A lone tryptophan sits in a loop at this binding site, on a cytochrome c domain-containing protein from a Halobacteriovoraceae bacterium. The site also offers an antibody Fv greasy methionines, several glutamates and a polar stretch of helix.

The target: MKISILLAMLFSASSVIAWDAKKEFTTNCATCHSIGGGDKTGPDLAGVTERREEKWLIKFIQYAPGMIDGDPEDEEYKTPDPLAVKIYKKYEPIKMTEQMLEPEQIKKLLAYIKEQSKGKTAKGKILEVK

The starting Fv: VH: DVQLQESGPSLVKPSQTLSLTCSVTGDSIINDNWSWIRKFPGNRLEYMGYVLHNGNANYNPSLKSRISITRDTSKNQYYLDLNSVTTEDTATYYCANKRGRYWGQGTLVTVSA VL: DIVLTQSPATLSVTPGNSVSLSCRASQSILTSLHWYQQKSHESPRLLIKFASTRESGIPSRFSGSGSGTDFTLSINSVETEDFGMYFCQQNFNGLITFGGGTKLEIK

Predicted complex (target, then binder):
Amino acid sequence: MKISILLAMLFSASSVIAWDAKKEFTTNCATCHSIGGGDKTGPDLAGVTERREEKWLIKFIQYAPGMIDGDPEDEEYKTPDPLAVKIYKKYEPIKMTEQMLEPEQIKKLLAYIKEQSKGKTAKGKILEVK
Amino acid sequence: DVQLQESGPSLVKPSQTLSLTCSVTGDSIINDNWSWIRKFPGNRLEYMGYVLHNGNANYNPSLKSRISITRDTSKNQYYLDLNSVTTEDTATYYCANKRGRYWGQGTLVTVSA
Amino acid sequence: DIVLTQSPATLSVTPGNSVSLSCRASQSILTSLHWYQQKSHESPRLLIKFASTRESGIPSRFSGSGSGTDFTLSINSVETEDFGMYFCQQNFNGLITFGGGTKLEIK
Repeated sequence: MKISILLAMLFSASSVIAWDAKKEFTTNCATCHSIGGGDKTGPDLAGVTERREEKWLIKFIQYAPGMIDGDPEDEEYKTPDPLAVKIYKKYEPIKMTEQMLEPEQIKKLLAYIKEQSKGKTAKGKILEVK
Repeated sequence: DVQLQESGPSLVKPSQTLSLTCSVTGDSIINDNWSWIRKFPGNRLEYMGYVLHNGNANYNPSLKSRISITRDTSKNQYYLDLNSVTTEDTATYYCANKRGRYWGQGTLVTVSA
Repeated sequence: DIVLTQSPATLSVTPGNSVSLSCRASQSILTSLHWYQQKSHESPRLLIKFASTRESGIPSRFSGSGSGTDFTLSINSVETEDFGMYFCQQNFNGLITFGGGTKLEIK
């Protein structure tokens, strides 16, 4: 019997979709933030990864309104964060909105911001906040 | 307390545009990102798209040529427009914030000749 | 596109017993996986965000686990109020999709 004919399997290789920090920033962040170009609706982000703790930044980026106002229904965000409140007061009435990004995506976004910050210094009202 | 309420027609004819309104109370819509989701007969959910606080919208690719999500900050409302509907667009339509914390009660829209 | 496959399609359980619901992603989505409940005649309700973080107000009998492609929603000691549909949702690259759902019903 000689119908050991190789069935050539047609693989439809599905493309793996990679998450892109530059695209995320350009699409969703750059409208409100510059890196070294001064204030927009929000603060200049140049050097932000040197000014703020990474854990604080991850928490803030995920749910900024919770850190500004407090959220009694969310234990992690139950009370307002003093630094978040100070920053909001400089840029009110616009609050940064909740970003549905998981921590590893945020770390990549922060790495992108750090790279774009090379040779740049923040300008604007953020310099008045320690 | 943030509350969302869908409004619009319950019956739309094929080839027409389905237009729905979500009215938001309890907070300004500039403080969040807002989405439309629909549930088909048979309990399948489809995320249709969302509008960001900066006015930019993102759409499900399967709908991209037919869908528009817009807002009116002075009325504290955002909108769904779905063009060229067919009977396959019959579903319960929900407005919600993008995080999924706040949902409207849903509105059934039937597409029928 | 990222496809979420939920199994089983239907799960029959006697109240008081525990169950696990599966959601599998067609590629790694890290922990960008969220769980929703929808009971008859109600809007969806967020239970678990980022694979394992319980939303405020959600009973502790609900828990989530997993990362990458394999995710599990666990309900310890199912109560009669828990019957309904359960959906996983991903938002890994800004294009949000739901799984097909698992119906949890009384045995």

All structures and binding effects here are a prediction model's judgments, computed rather than measured. H: and L: mark the binder's heavy and light chains, target residues have no prefix, and numbering is sequential along each chain. Each round modifies the parent, the best design so far.

## Round 1: Two lysines

Would H:D32->N, H:L52->K and L:F92->K hurt the binder's grip? Yes, predicted binding weakens sharply.

In the parent, L:F92 rests against W19, while H:D32 and H:L52 graze T97 and N28. The variant cannot be placed reliably, so contacts cannot tell us whether the added positive charge is responsible.

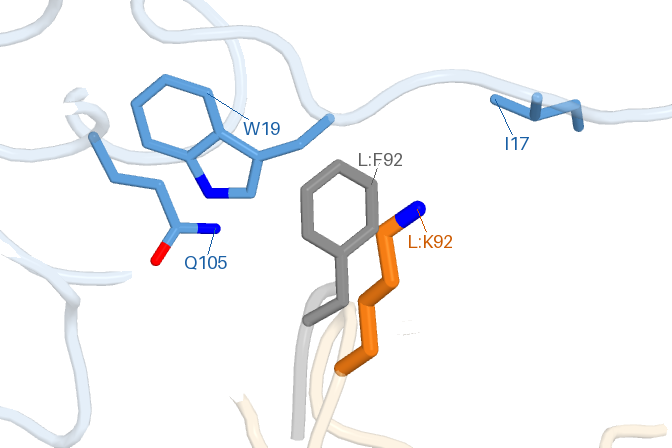
L:F92->K near I17, W19 and Q105, with the old side chain gray, the new one orange and target residues blue. These views use one predicted model apiece and draw its polar contacts as dashes; a bond that most other predictions lack is treated as absent in the text.

## Round 2: Three loops

How does binding shift, if at all, with H:R99->Q, L:F50->L and L:N93->D? It holds about level in the model, and the parent stays.

H:Q99 trades a salt bridge with E98 for a hydrogen bond to its backbone. L:L50 still covers M100, L101 and E102, and L:D93 leaves I17 to bond through its backbone to K23. Gains and losses may cancel.

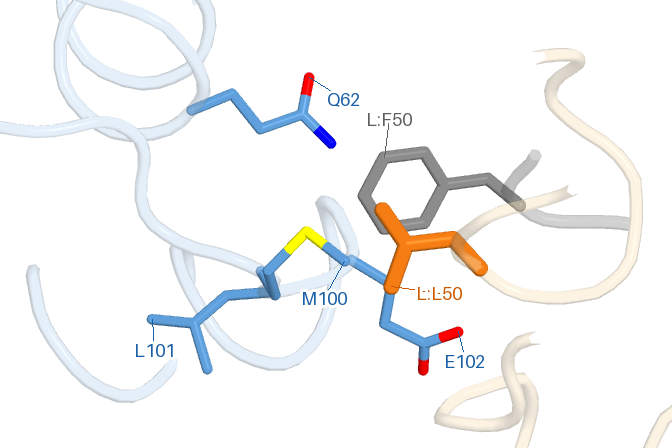
L:F50->L beside Q62, M100, L101 and E102.

## Round 3: Ring to acid

Consider L:F92->D. Does it raise, lower or preserve binding? It raises predicted binding, making this the new parent.

The phenylalanine lay against W19, whereas aspartate only brushes A18 and W19. The pose shifts, however: H:Y50 gains a hydrogen bond to N28, and H:N54 reaches C32 and the T31 backbone. These gains plausibly outweigh the losses, including the salt bridge from H:R101 to D71.

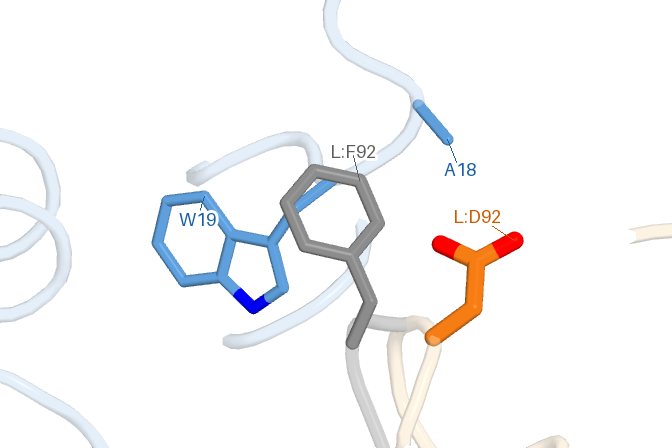
L:F92->D near A18 and W19, with the old binder overlaid on the new pose.

## Round 4: Acid to ring

Does L:D92->Y improve binding? No, it is predicted to make binding worse.

Tyrosine engages W19 and Q105 more fully than aspartate does, but the pose moves and those heavy-chain gains vanish. An aromatic ring here seems to favor a poorer overall fit.

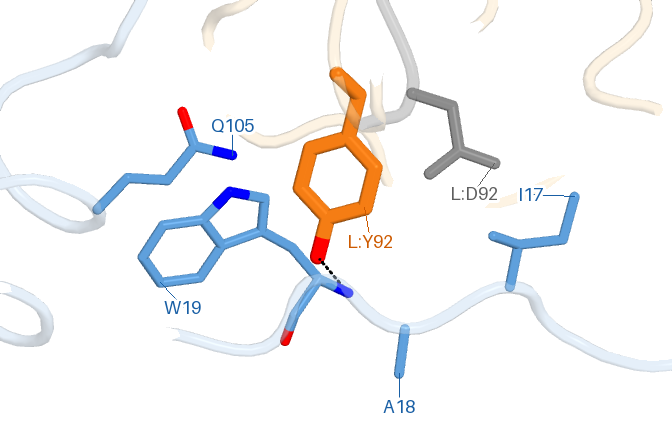
L:D92->Y near I17, A18, W19 and Q105, with the old binder overlaid on the new pose.

## Round 5: Removing two charges

Is the variant with H:D32->N, L:R54->L and L:N93->T an improvement or a regression? A large predicted regression.

The parent's L:N93 hydrogen-bonds to E24 and the D20 backbone, H:D32 skims T97, and L:R54 has no lasting contact. With no dependable pose for the variant, the cause stays open.

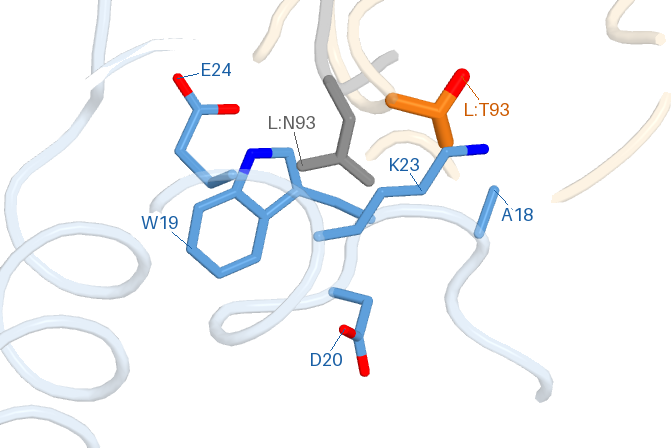
L:N93->T near W19, D20, K23 and E24, overlaid on the parent's pose.

## Round 6: Branching in CDR-L3

Would L:N91->T loosen the grip? Yes, computed binding drops steeply.

L:N91 only grazes W19, yet the variant has no convincing pose. Contacts do not explain this, though a branched threonine might alter the loop's shape.

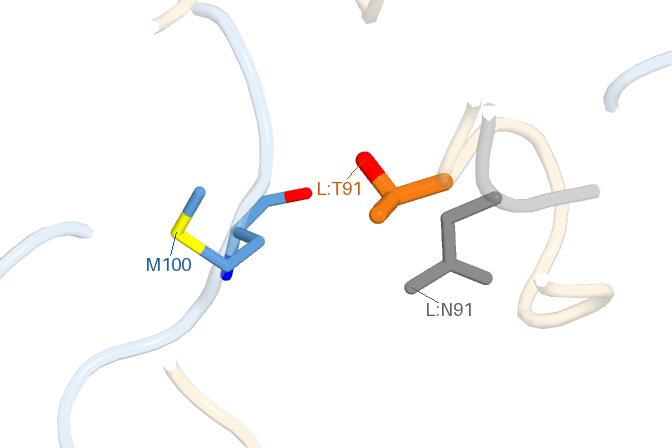
L:N91->T near M100, overlaid on the parent's pose.

## Round 7: Smaller side chains

Which way does binding move with L:S32->G, L:H34->A and L:F50->L? Far downward, the model predicts.

L:H34 and L:F50 both touch M100 in the parent, and L:S32 lies near Q105. The variant finds no reliable placement, perhaps because trimming all three hollows out the surface that receives the methionine.

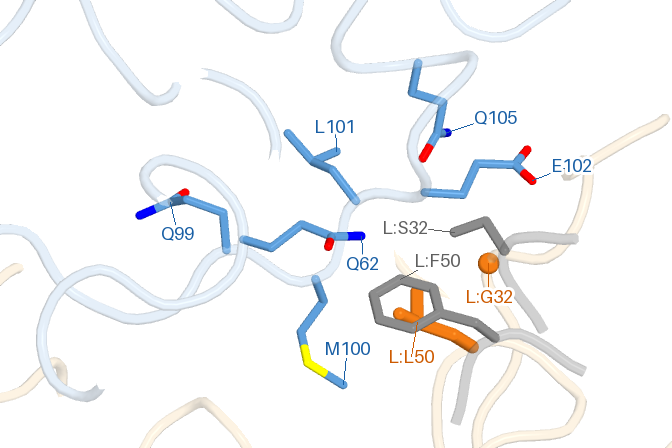
L:F50->L and L:S32->G around M100, L101, E102 and Q105.

## Round 8: Facing two glutamates

Take H:R99->L with L:N93->D. Is binding raised, lowered or preserved? It is lowered in the prediction.

Leucine keeps arginine's contact with E98 and M100 but cannot form its salt bridge, although H:R101 picks one up. L:D93 loses asparagine's hydrogen bonds and puts a negative charge beside E24. Either change could be costly.

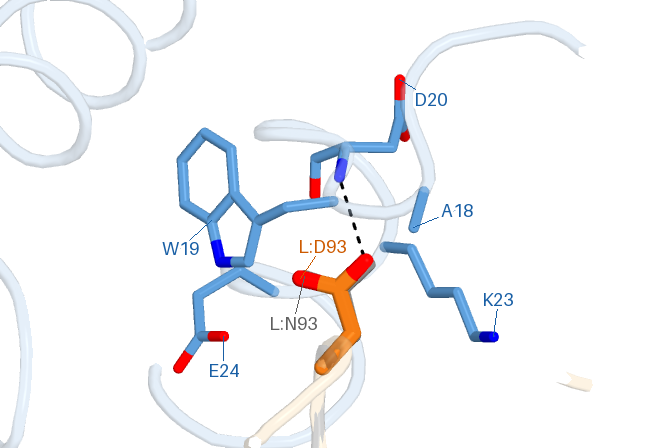
L:N93->D beside W19, D20, K23 and E24.

## Round 9: Two asparagines

Do H:N54->D and L:N93->T improve binding? Yes, predicted binding improves, and both are carried forward.

L:T93 keeps the hydrogen bond to E24, exchanges the one to D20 for one to W19, and reaches T27. H:D54 retains a bond to T31 and contact with C32, while H:L52 settles against N28. Small polar groups appear to suit this helical patch, though the credit cannot be divided.

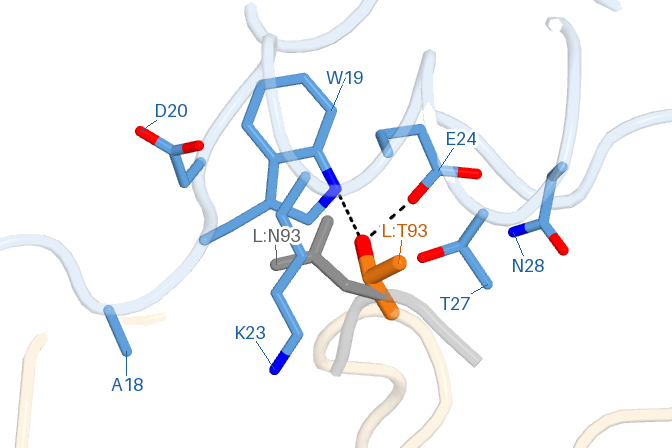
L:N93->T among W19, K23, E24 and T27.

## Round 10: Light-chain trimming

Are L:F50->L, L:N91->G and L:D92->S a step forward or back? A long step back for modelled binding.

L:L50 keeps M100 and L101 but loses E102. L:G91 and L:S92 make no sustained contact, giving up aspartate's hold on A18. Across the interface, H:N33 also lets go of T97.

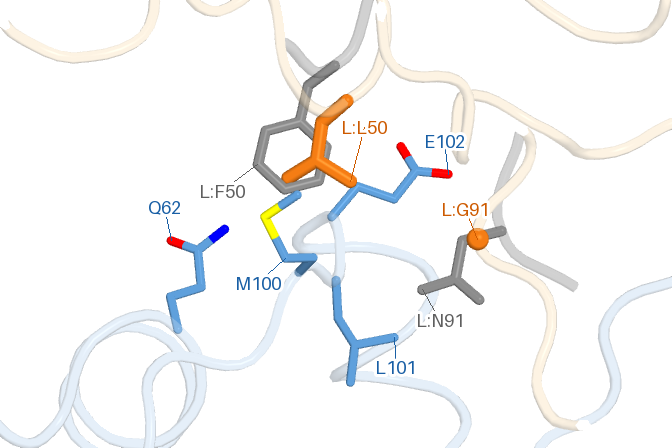
L:F50->L and L:N91->G with Q62, M100, L101 and E102.

## Round 11: One smaller, one larger

Would H:L52->T and L:S32->Y hurt binding? Yes, severely, by the model's estimate.

H:L52 leans on N28 in the parent, and little L:S32 just reaches E102 and Q105. Tyrosine may be too bulky there, but the variant's pose is too uncertain to say.

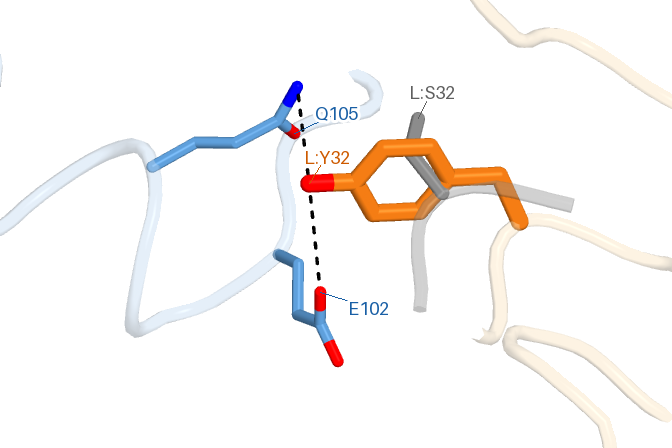
L:S32->Y beside E102 and Q105.

## Round 12: Hydrophobic swaps

How does binding respond to L:L30->I and L:F50->W? It is predicted to fall a long way.

L:I30 keeps E102 but loses I17. L:W50 gains Q62 and a hydrogen bond to the L101 backbone while losing M100. Both remain hydrophobic, suggesting that shape matters as well as greasiness.

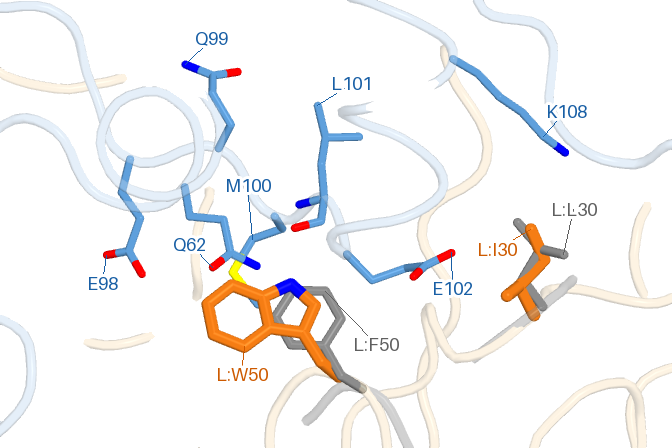
L:F50->W and L:L30->I near Q62, M100, L101 and E102.

## Round 13: Less polarity

Consider H:N56->F, H:R99->Q and L:T93->L. Does binding rise, fall or hold? Computed binding falls sharply.

H:F56 still meets T31, but H:Q99 gives up its salt bridge to E98, and L:L93 cannot make threonine's hydrogen bonds to W19 and E24. Glutamine was tolerated in round 2's combination, which hints at the other substitutions without isolating either.

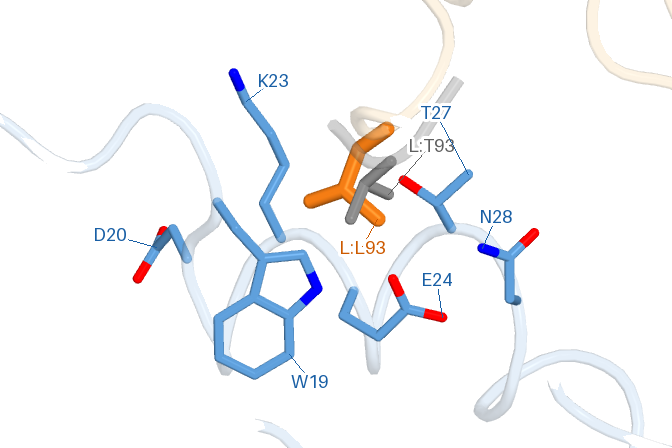
L:T93->L among W19, K23, E24 and T27.

## Round 14: An arginine in CDR-H3

Does H:R101->Y strengthen binding? No, predicted binding is much worse.

Arginine only brushes E73, and tyrosine has no stable partner. Contacts with V16, A18 and N28 disappear elsewhere. The arginine may help through longer-range attraction to nearby acids or by supporting its loop.

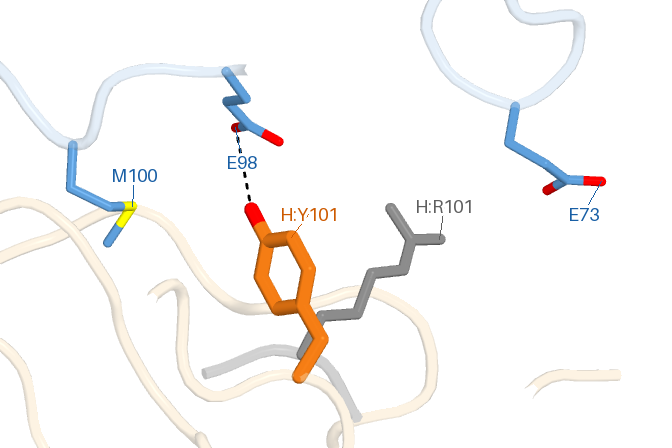
H:R101->Y near E73, E98 and M100.

## Round 15: A tyrosine in CDR-H2

Is H:Y50->T an improvement or a regression over the parent? A major regression in expected binding.

Tyrosine hydrogen-bonds to N28. Threonine also has a hydroxyl but is presumably too short to deliver it. That bond goes, along with the contact between H:L52 and N28.

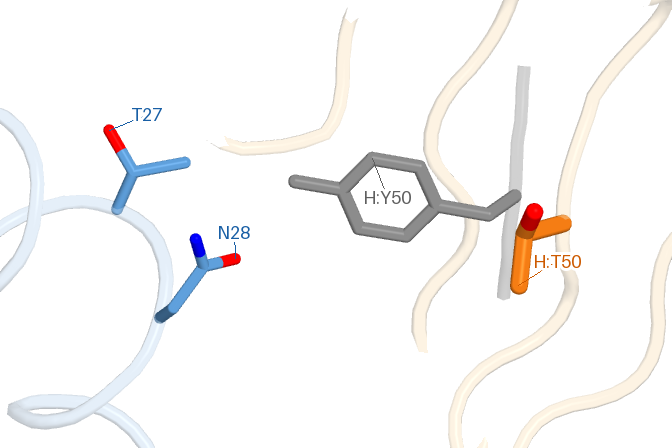
H:Y50->T beside T27 and N28.

## Round 16: Across both chains

Would H:H53->L, L:T31->E and L:G94->N weaken the grip? No, they are predicted to improve it, and the variant becomes the parent.

H:L53 moves from histidine's partner, T97, to hydrophobic I94 and M96. L:N94 touches T27 where glycine had no partner, and H:N58 gains hydrogen bonds to N28 and the T27 backbone. L:E31 now bonds to E102 through its backbone but brings like charges together, so it may be a passenger.

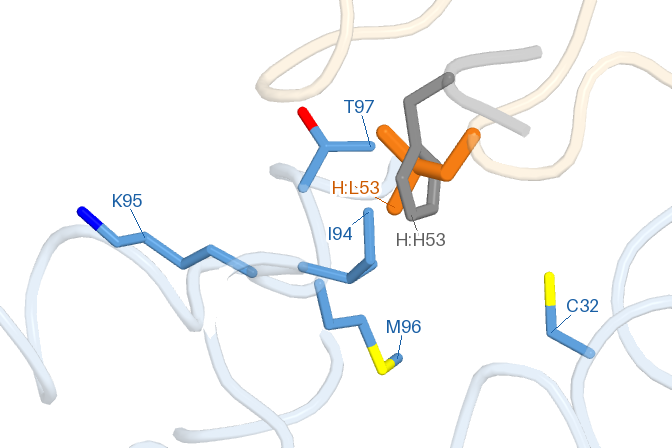
H:H53->L near I94, M96 and T97.

## Round 17: A charge reversal

How does binding shift with H:L53->V, H:R99->D and L:F50->H? Steeply downward, in the prediction.

No trustworthy pose emerges. Judging from the parent, valine shortens the reach toward I94 and M96, aspartate could repel arginine's partner E98, and histidine offers M100 a more polar ring.

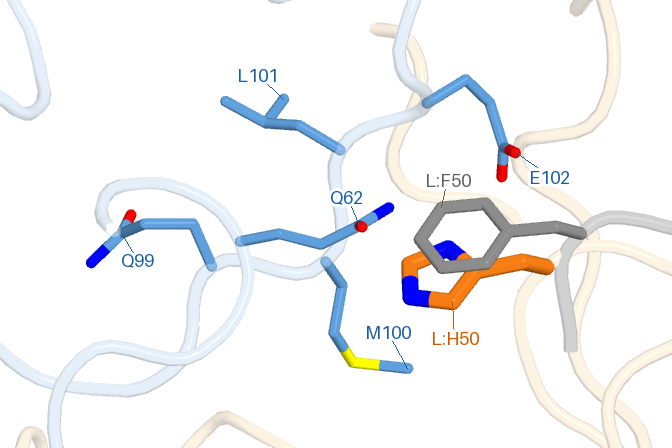
L:F50->H beside Q62, M100, L101 and E102.

## What this target wants

The best design comes from round 16 and is predicted to bind far better than the start. It carries H:H53->L, H:N54->D, L:T31->E, L:F92->D, L:N93->T and L:G94->N.

Its sequence: VH: DVQLQESGPSLVKPSQTLSLTCSVTGDSIINDNWSWIRKFPGNRLEYMGYVLLDGNANYNPSLKSRISITRDTSKNQYYLDLNSVTTEDTATYYCANKRGRYWGQGTLVTVSA VL: DIVLTQSPATLSVTPGNSVSLSCRASQSILESLHWYQQKSHESPRLLIKFASTRESGIPSRFSGSGSGTDFTLSINSVETEDFGMYFCQQNDTNLITFGGGTKLEIK

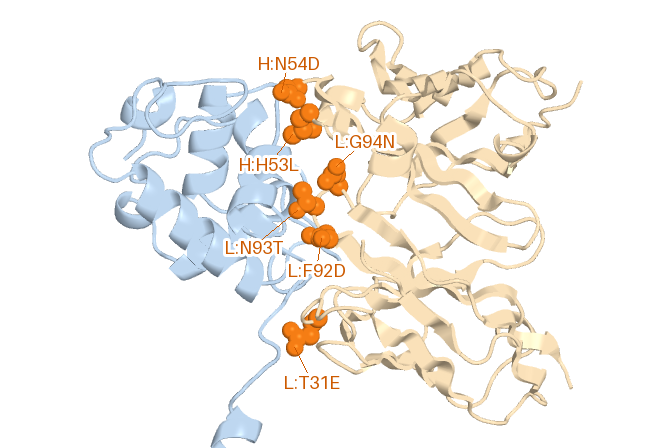
The final complex, with the target pale blue, the binder pale orange and the changed side chains as orange spheres.

The predictions favor polar partners along the helical patch: a long-reaching H:Y50 and H:N58 at N28, H:D54 at T31, and L:T93 at E24. They favor fitted nonpolar contact along the methionine-bearing loop, with H:L53 at I94 and M96 and the rings of L:F50 and L:H34 at M100. Positive H:R99 and L:K49 pair with E98.

Single substitutions give the firmest guidance: keep H:Y50, H:R101 and L:N91, and prefer L:D92 to an aromatic ring, however inviting W19 looks. Combined substitutions caution more tentatively against an acid facing E24 or E98, bulk at L:S32, and resizing L:F50.